# Designing a minibinder against acyl carrier protein

The target is acyl carrier protein from Pectobacteriaceae.

Target sequence: MDYTVVTHHDDDTLHTLLRDKLTAIGIDKGRITEIFQGAALFGAEGLLDSINIVSLIAVLSDHCETAYNLTGDLFDLTDDRVFDAFQNLTSLTAFLRERLHHG

Starting binder: MTPEELREAVAQYAMKLRILPNLRRNQERAIRVYRARIAATGDGELLALYETILEILKGFHPAAIQMYERYLRTSRRLRAMAGLPPP

Structure prediction before any mutation:
């Protein structure tokens, strides 16, 4: 069996991670359900405020940087693509898949 | 709360208190970067994008400070319940 150094994740694994971390930062079940149905995460119509987003960044960074030995920050806020990631669950999942695929 | 649950909560808050200063430094660096990009860009569409991001970052920075203070307060309470010194 060939091993790759890069860990790859499917959407089900990433969605489980995101549900767990949204729960861990105190987001209620109703908002989590709406997020998984496609509701906006952040912005004028978003379900999460700035404190929620910063909390989510912190817990995701802790988990992913520890578990996967990333060579940099999971979310580098000098990179404008990070702000596209927080539009909805689909965009956040895609960002995480790409970031964790390359290590 | 069981003793095991308390111990886990103490550990979780210690971790949050380690991570938030790094995130705050990245936010401060990002604010400087976007101000420089705004000053240097001649492209109106990029300018609008960078100004939007800067406004978002201006919201994130005080949120990170507020969260650190809340986590510190919670960590103090949990450690007192566990008979541990303050963080």
């Amino acid at each position: 069996m060939d091993y790759t150094v890069v860990t790859h994740h499917d959407d089900d694994t990433l969605h489980t991670l995101l549900r767990d971390k949204l729960t861990a930062i105190g987001i209620d079940k109703g908002r989590i359900t709406e997020i998984f149905q496609g509701a906006a995460l952040f912005g004028a119509e978003g379900l999460l405020d700035s404190i929620n987003i910063v909390s989510l960044i912190a817990v995701l960074s802790d988990h992913c940087e520890t578990a996967y030995n990333l060579t940099g920050d999971l979310f580098d806020l000098t990179d404008d693509r990070v702000f596209d990631a927080f539009q909805n669950l689909t965009s956040l999942t895609a960002f995480l898949r790409e970031r964790l695929h390359h290590g | 709360m069981t003793p095991e649950e308390l111990r886990e909560a103490v550990a979780q808050y210690a971790m949050k208190l380690r991570i938030l200063p790094n995130l705050r430094r990245n936010q401060e660096r990002a604010i400087r970067v976007y101000r420089a990009r705004i000053a240097a860009t001649g492209d109106g569409e990029l300018l609008a994008l960078y100004e939007t991001i800067l406004e978002i970052l201006k919201g994130f920075h005080p949120a990170a400070i507020q969260m650190y203070e809340r986590y510190l307060r919670t960590s103090r309470r949990l450690r007192a319940m566990a008979g541990l010194p303050p963080p």

Every structure and every change in binding described here is a computed prediction, not a measurement.

## 1. I56W

Would ordering I56W give us a better binder than we have now?

Prediction: No, an equivalent binder. On binder helix 2, I56 rests against the target's F42 and F83. Tryptophan keeps both partners and also reaches G43, so there seems to be room for bulk but little reward. The starting design remains the current lead.

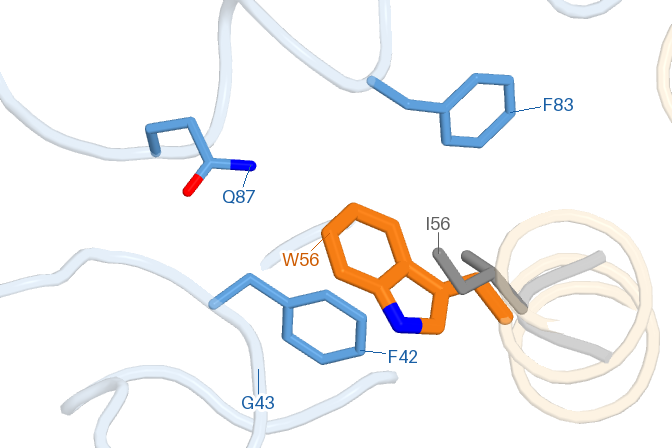
I56W near target F42, G43, F83 and Q87, with the old side chain gray, the new one orange and target residues blue. Each close-up shows one of several predicted models, with close polar atoms joined by dashes; some don't hold up in repeat predictions, and the text doesn't count them.

## 2. F60A

Does F60A render the binder less effective?

Prediction: Yes, far less effective. The binder's F60 lies against target F42, S50, I53 and V54, whereas alanine reaches only V54. Binder A63 and M67 lose contacts too. Removing the ring probably leaves a largely hydrophobic patch unfilled.

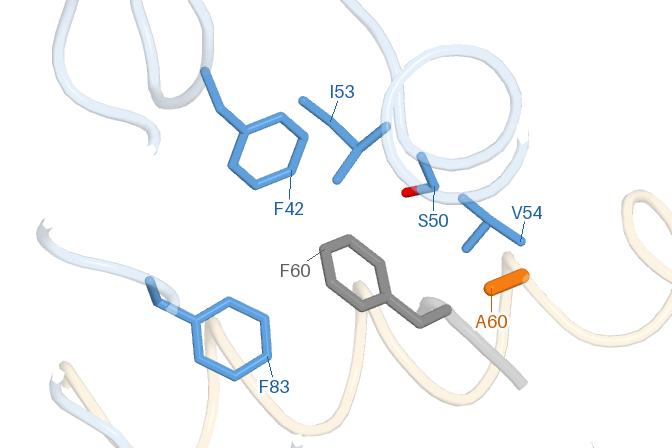
F60A beside target F42, S50, I53, V54 and F83.

## 3. I19Q and F60A

Suppose I19Q and F60A were both present. Would this become a poorer binder?

Prediction: Yes, a far poorer one. On binder helix 1, Q19 gives up target A58, keeps D62 and hydrogen-bonds to E65. Binder A60 again misses target F42 and I53, and the new bond does not appear to make up for the missing ring.

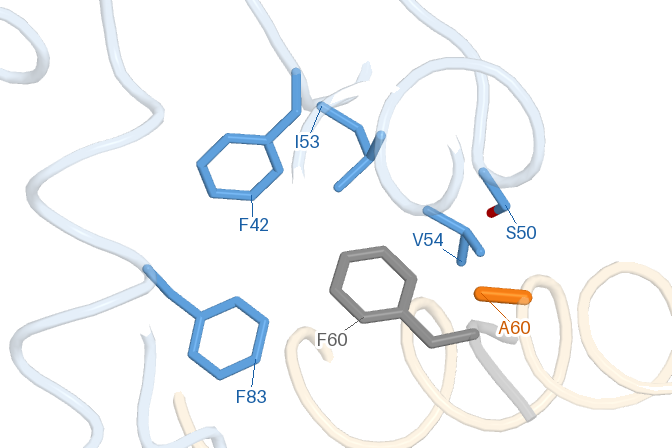
The F60A swap of this mutant, with target F42, S50, I53, V54 and F83.

## 4. Q66V

Does Q66V improve binding to the target?

Prediction: No, it is roughly neutral. Q66, on binder helix 2, only grazes target I51, and valine finds no lasting partner. There is apparently little to lose here.

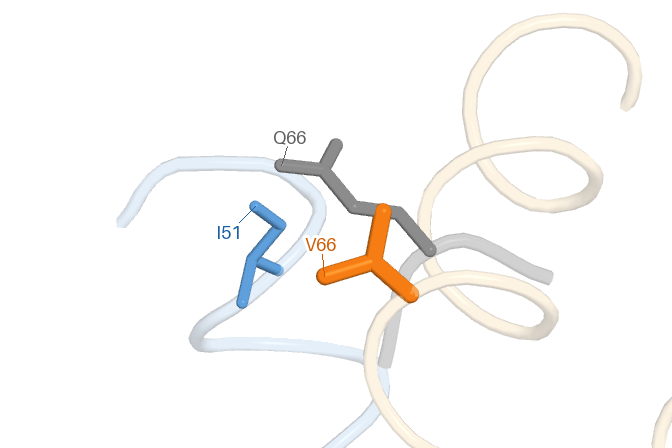
Q66V shown with target I51.

## 5. Q27Y and R29Q

Consider Q27Y with R29Q. Does the pair raise, lower or preserve binding?

Prediction: It lowers it sharply. On binder helix 1, Q27 leans on target L77 and R29 brushes T78. The mutant cannot be placed reliably on the target, so contacts cannot explain the drop, and neither swap can be singled out.

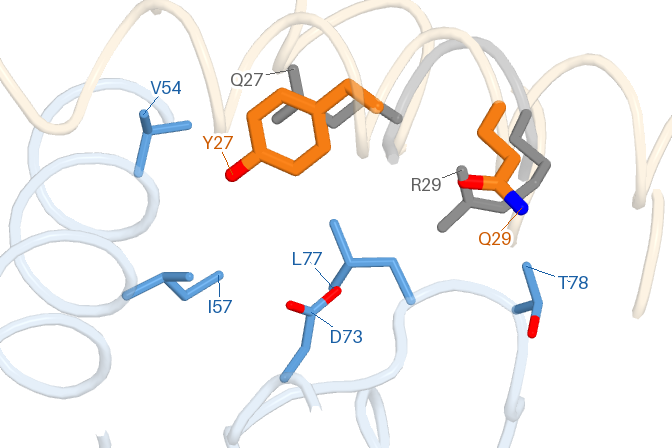
Q27Y and R29Q with target V54, I57, D73, L77 and T78.

## 6. N26M and R29A

Would ordering N26M with R29A give us a better binder?

Prediction: No, a much worse one. Binder N26 hydrogen-bonds to target D76 and the backbone of L77, which methionine cannot do in the same way. Yet this mutant also lacks a trustworthy pose and also removes binder R29, so either swap could be responsible.

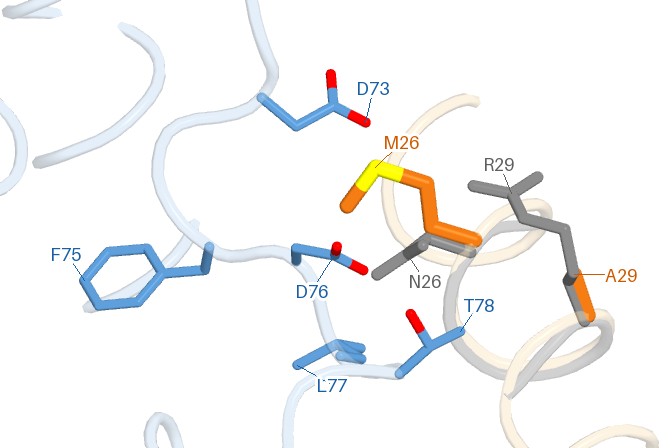
N26M and R29A with target D73, F75, D76, L77 and T78.

## 7. A30S and R37H

Do A30S and R37H render the binder less effective?

Prediction: Yes, much less effective. Binder A30 nestles against the target's loop at L77 and T78, while binder R37 hydrogen-bonds to the T78 backbone. Serine adds polarity and histidine shortens the reach, but without a dependable pose these are only possible causes.

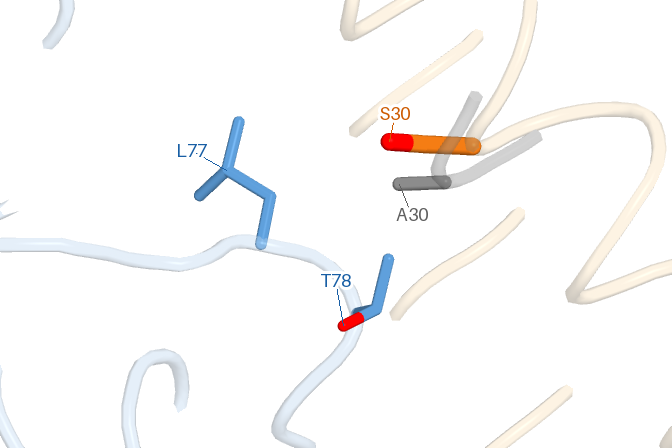
A30S laid onto the earlier design's pose, beside target L77 and T78.

## 8. L49R

Suppose L49R were present. Would this become a poorer binder?

Prediction: No, a better one. L49, on binder helix 2, hardly reaches target D80. Arginine lies against D80, hydrogen-bonds to its backbone and forms salt bridges with D80 and D84. A long, positive side chain seems well matched to this acidic patch. This mutant becomes the current lead.

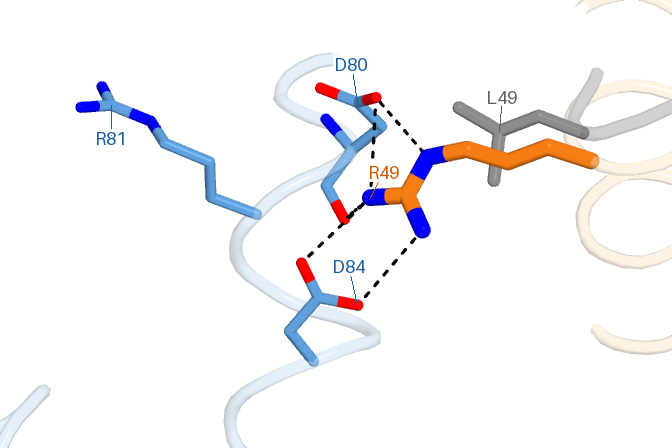
L49R with target D80, R81 and D84.

## 9. I53W

Does the binder swap I53W improve binding?

Prediction: No, it makes binding worse. Binder I53, on helix 2, sits against target D80 and F83. Tryptophan meets F42, F83 and F86, but the pose shifts, and binder Y34 loses its hydrogen bonds to the backbone of target L77 and T78. The large ring may push the binder out of register.

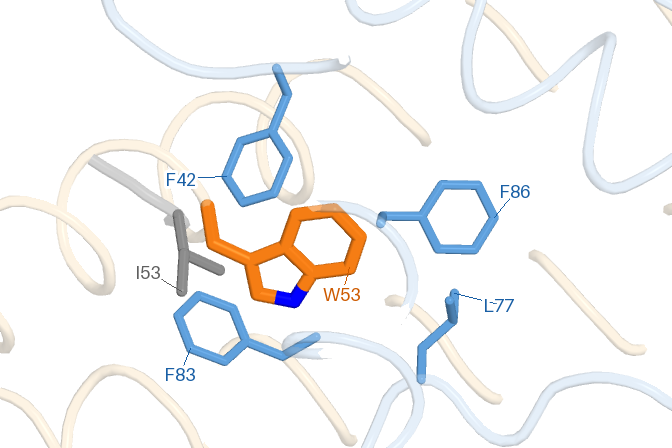
I53W with target F42, L77, F83 and F86, the old binder laid onto the new pose.

## 10. N22R

Consider N22R. Does it raise, lower or preserve binding?

Prediction: It raises it. N22, on binder helix 1, has no stable partner, whereas arginine forms salt bridges with target E65 and D73. Added reach and positive charge probably recruit these acidic residues. N22R joins L49R in the current lead.

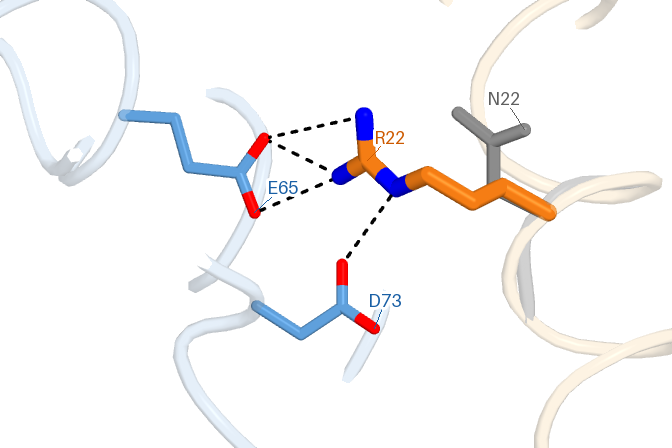
N22R with target E65 and D73.

## 11. Q27W

Would ordering Q27W give us a better binder?

Prediction: No, an equivalent one. Tryptophan extends this position's contact from target L77 to V54 and I57. Meanwhile, binder N26 trades its hydrogen bonds with target D76 and L77 for a bond to D73, so gains and losses may cancel. The swap is not kept.

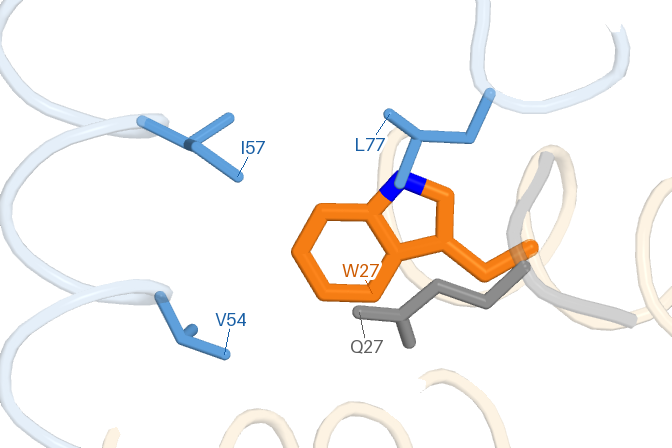
Q27W with target V54, I57 and L77.

## 12. M15R and A63I

Do M15R and A63I render the binder less effective?

Prediction: No, more effective. On binder helix 1, R15 keeps methionine's contact with target D62 and adds a salt bridge to it. On helix 2, I63 covers target S50 as well as I51 and V54. Either charge pairing or fuller packing could explain the gain. Both swaps enter the current lead.

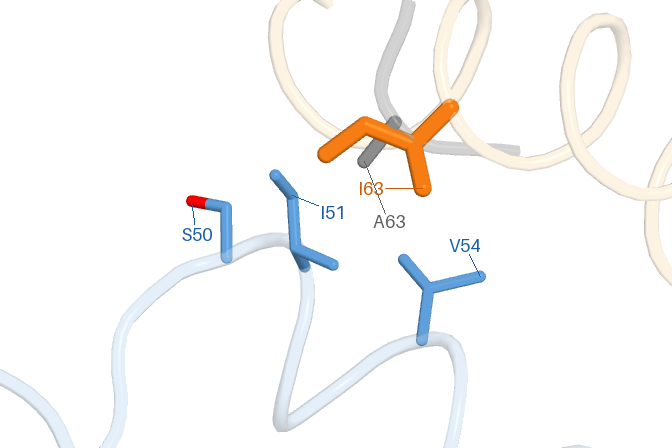
A63I with target S50, I51 and V54.

## 13. I63A

Suppose I63A restored the alanine. Would this become a poorer binder?

Prediction: No, about as good as before. Here alanine touches target S50, I51 and V54, just as isoleucine does. Because binder R15 stays in place, this points to M15R as the main source of the previous gain. The current lead keeps I63.

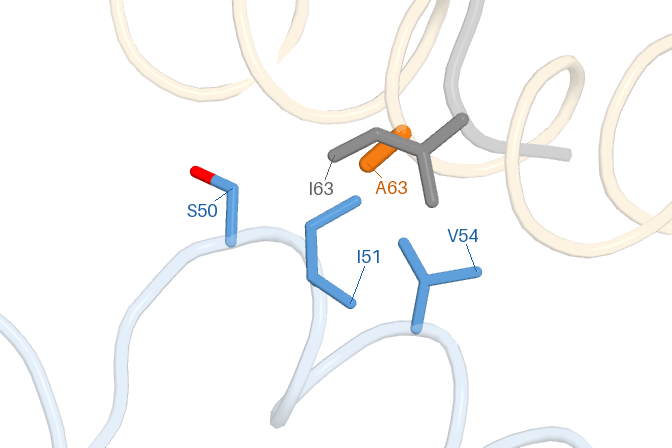
I63A with target S50, I51 and V54.

## 14. N26D and L57R

Do N26D and L57R improve binding?

Prediction: No, they make it far worse. Binder D26 loses the hydrogen bonds to target D76 and L77 and brings a negative charge close to D73. On binder helix 2, R57 bonds to the backbone of target L77 but gives up leucine's contact with F83. Both charge repulsion and a charge in a hydrophobic site are plausible causes.

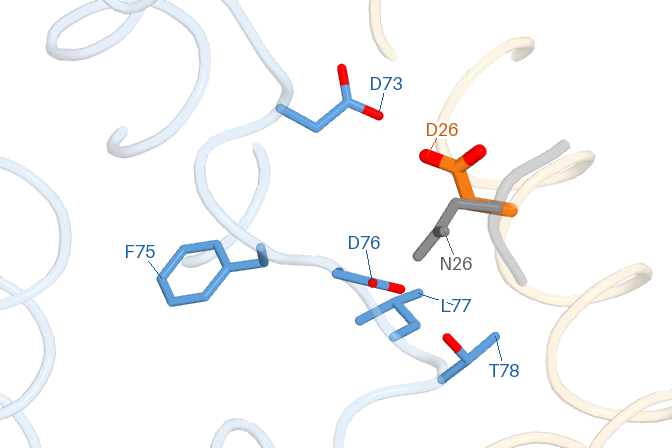
N26D with target D73, F75, D76, L77 and T78.

## 15. K16I and Q27I

Consider K16I with Q27I. Does the pair raise, lower or preserve binding?

Prediction: It raises it. On binder helix 1, K16 has no lasting contact, but I16 settles against target D62, and its neighbour R15 gains a hydrogen bond to target T66. Binder position 27 only skims the target before and after. The contacts hint at position 16, though neither swap is tested alone. Both pass into the current lead.

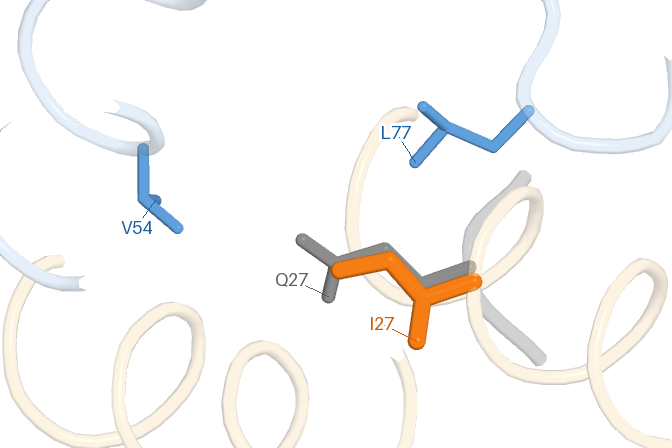
Q27I with target V54 and L77.

## 16. R24I

Would ordering R24I give us a better binder?

Prediction: No, an equivalent one. Neither side chain at this helix 1 position holds a contact with the target, which probably explains the indifference. The current lead keeps R24.

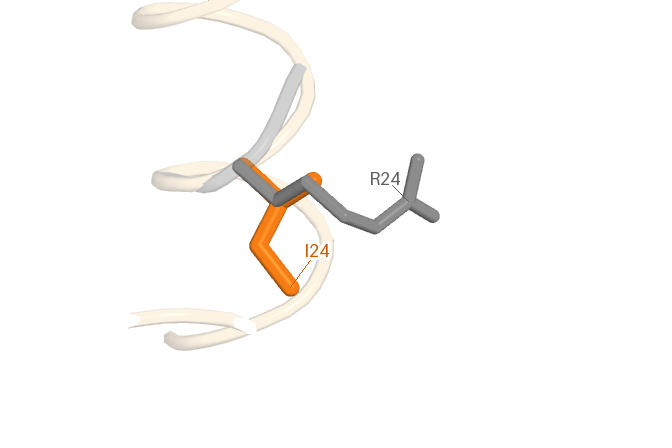
R24I, with no target residue close enough to be drawn.

## 17. I16F and R22A

Do I16F and R22A render the binder less effective?

Prediction: No, about equally effective. Alanine forfeits the salt bridges to target E65 and D73. However, binder F16 spreads from target D62 onto A58 and V59, and binder R18 takes over the pairing with E65. These gains may offset the loss. Neither swap is kept.

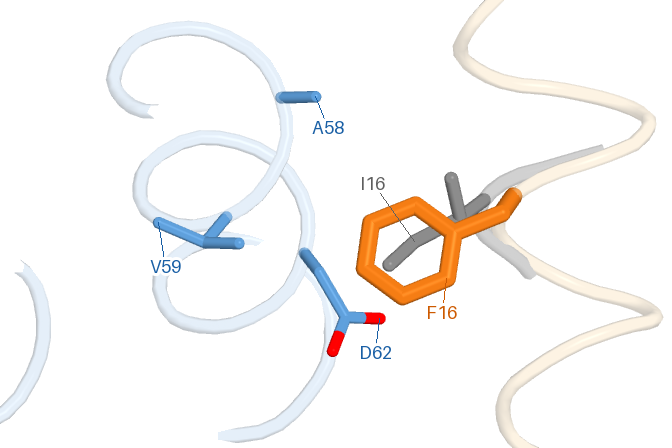
I16F with target A58, V59 and D62.

## 18. N26I and Y34Q

Suppose N26I and Y34Q were present. Would this become a poorer binder?

Prediction: No, about as good as before. Binder I26 replaces hydrogen bonding with packing against target D73 and L77. Binder Q34 loses tyrosine's bonds to the backbone of target L77, T78 and D80 but bonds to the D80 side chain, while binder R37 switches from T78 to a salt bridge with D80. The original network thus seems replaceable. The current lead is unchanged.

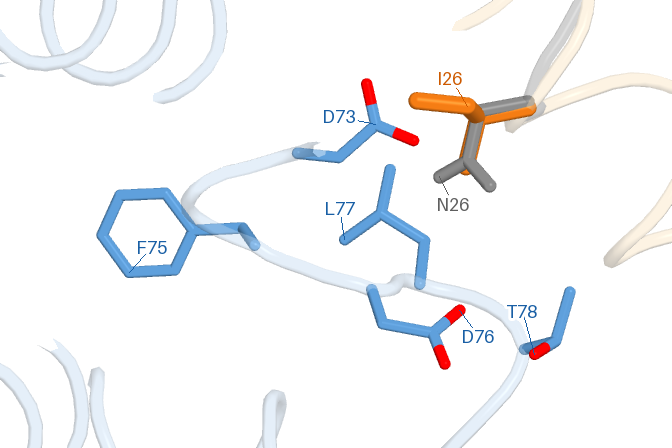
N26I with target D73, F75, D76, L77 and T78.

## 19. I27N and A30M

Do I27N and A30M improve binding?

Prediction: No, they make it worse. Binder position 27 still only grazes target L77, and M30 keeps alanine's partners, L77 and T78. Nearby, binder N26 moves from target D76 and L77 to D73, and binder V33 loses T78. Methionine may crowd the loop, although I27N could contribute.

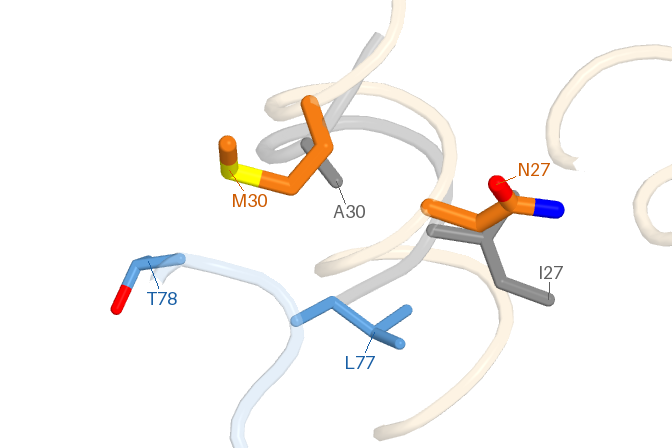
A30M and I27N with target L77 and T78.

## What the predictions favor

The best design overall is mutant 15, carrying M15R, K16I, N22R, Q27I, L49R and A63I. It is predicted to bind far better than the start.

Final binder: MTPEELREAVAQYARILRILPRLRRNIERAIRVYRARIAATGDGELLARYETILEILKGFHPIAIQMYERYLRTSRRLRAMAGLPPP

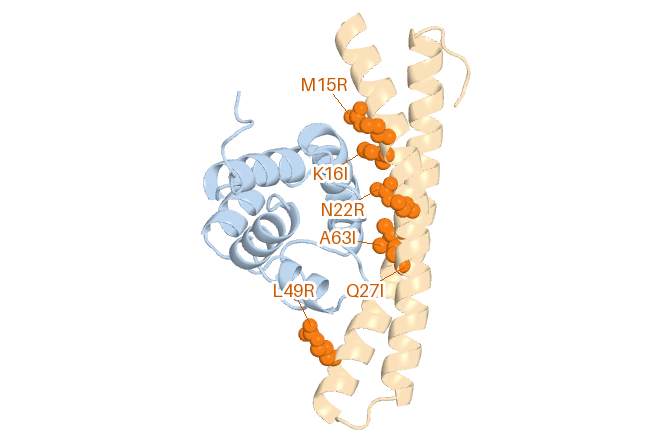
The whole final complex, with the target pale blue, the binder pale orange and side chains that differ from the start as orange spheres.

The predictions favor a hydrophobic face on binder helix 2. F60 has the clearest support, covering target F42, S50, I53 and V54, while binder I53, I56 and L57 gather around target F83. Position 56 tolerates tryptophan, and position 63 accepts alanine or isoleucine.

Around that face, they favor arginines that reach the target's acidic residues: binder R49 for D80 and D84, R22 for E65 and D73, and probably R15 for D62. A hydrophobic residue at binder position 16 also appears welcome.

Against the target's loop from D73 to T78, they favor keeping the small A30, and cautiously R29 and R37, although these binder residues are only ever changed alongside others. Binder N26 and Y34 supply hydrogen bonds here, but isoleucine and glutamine together do about as well.

The predictions argue against shrinking binder F60 to alanine or enlarging binder I53 to tryptophan. They also disfavor combining an acid at position 26 with arginine at the hydrophobic position 57.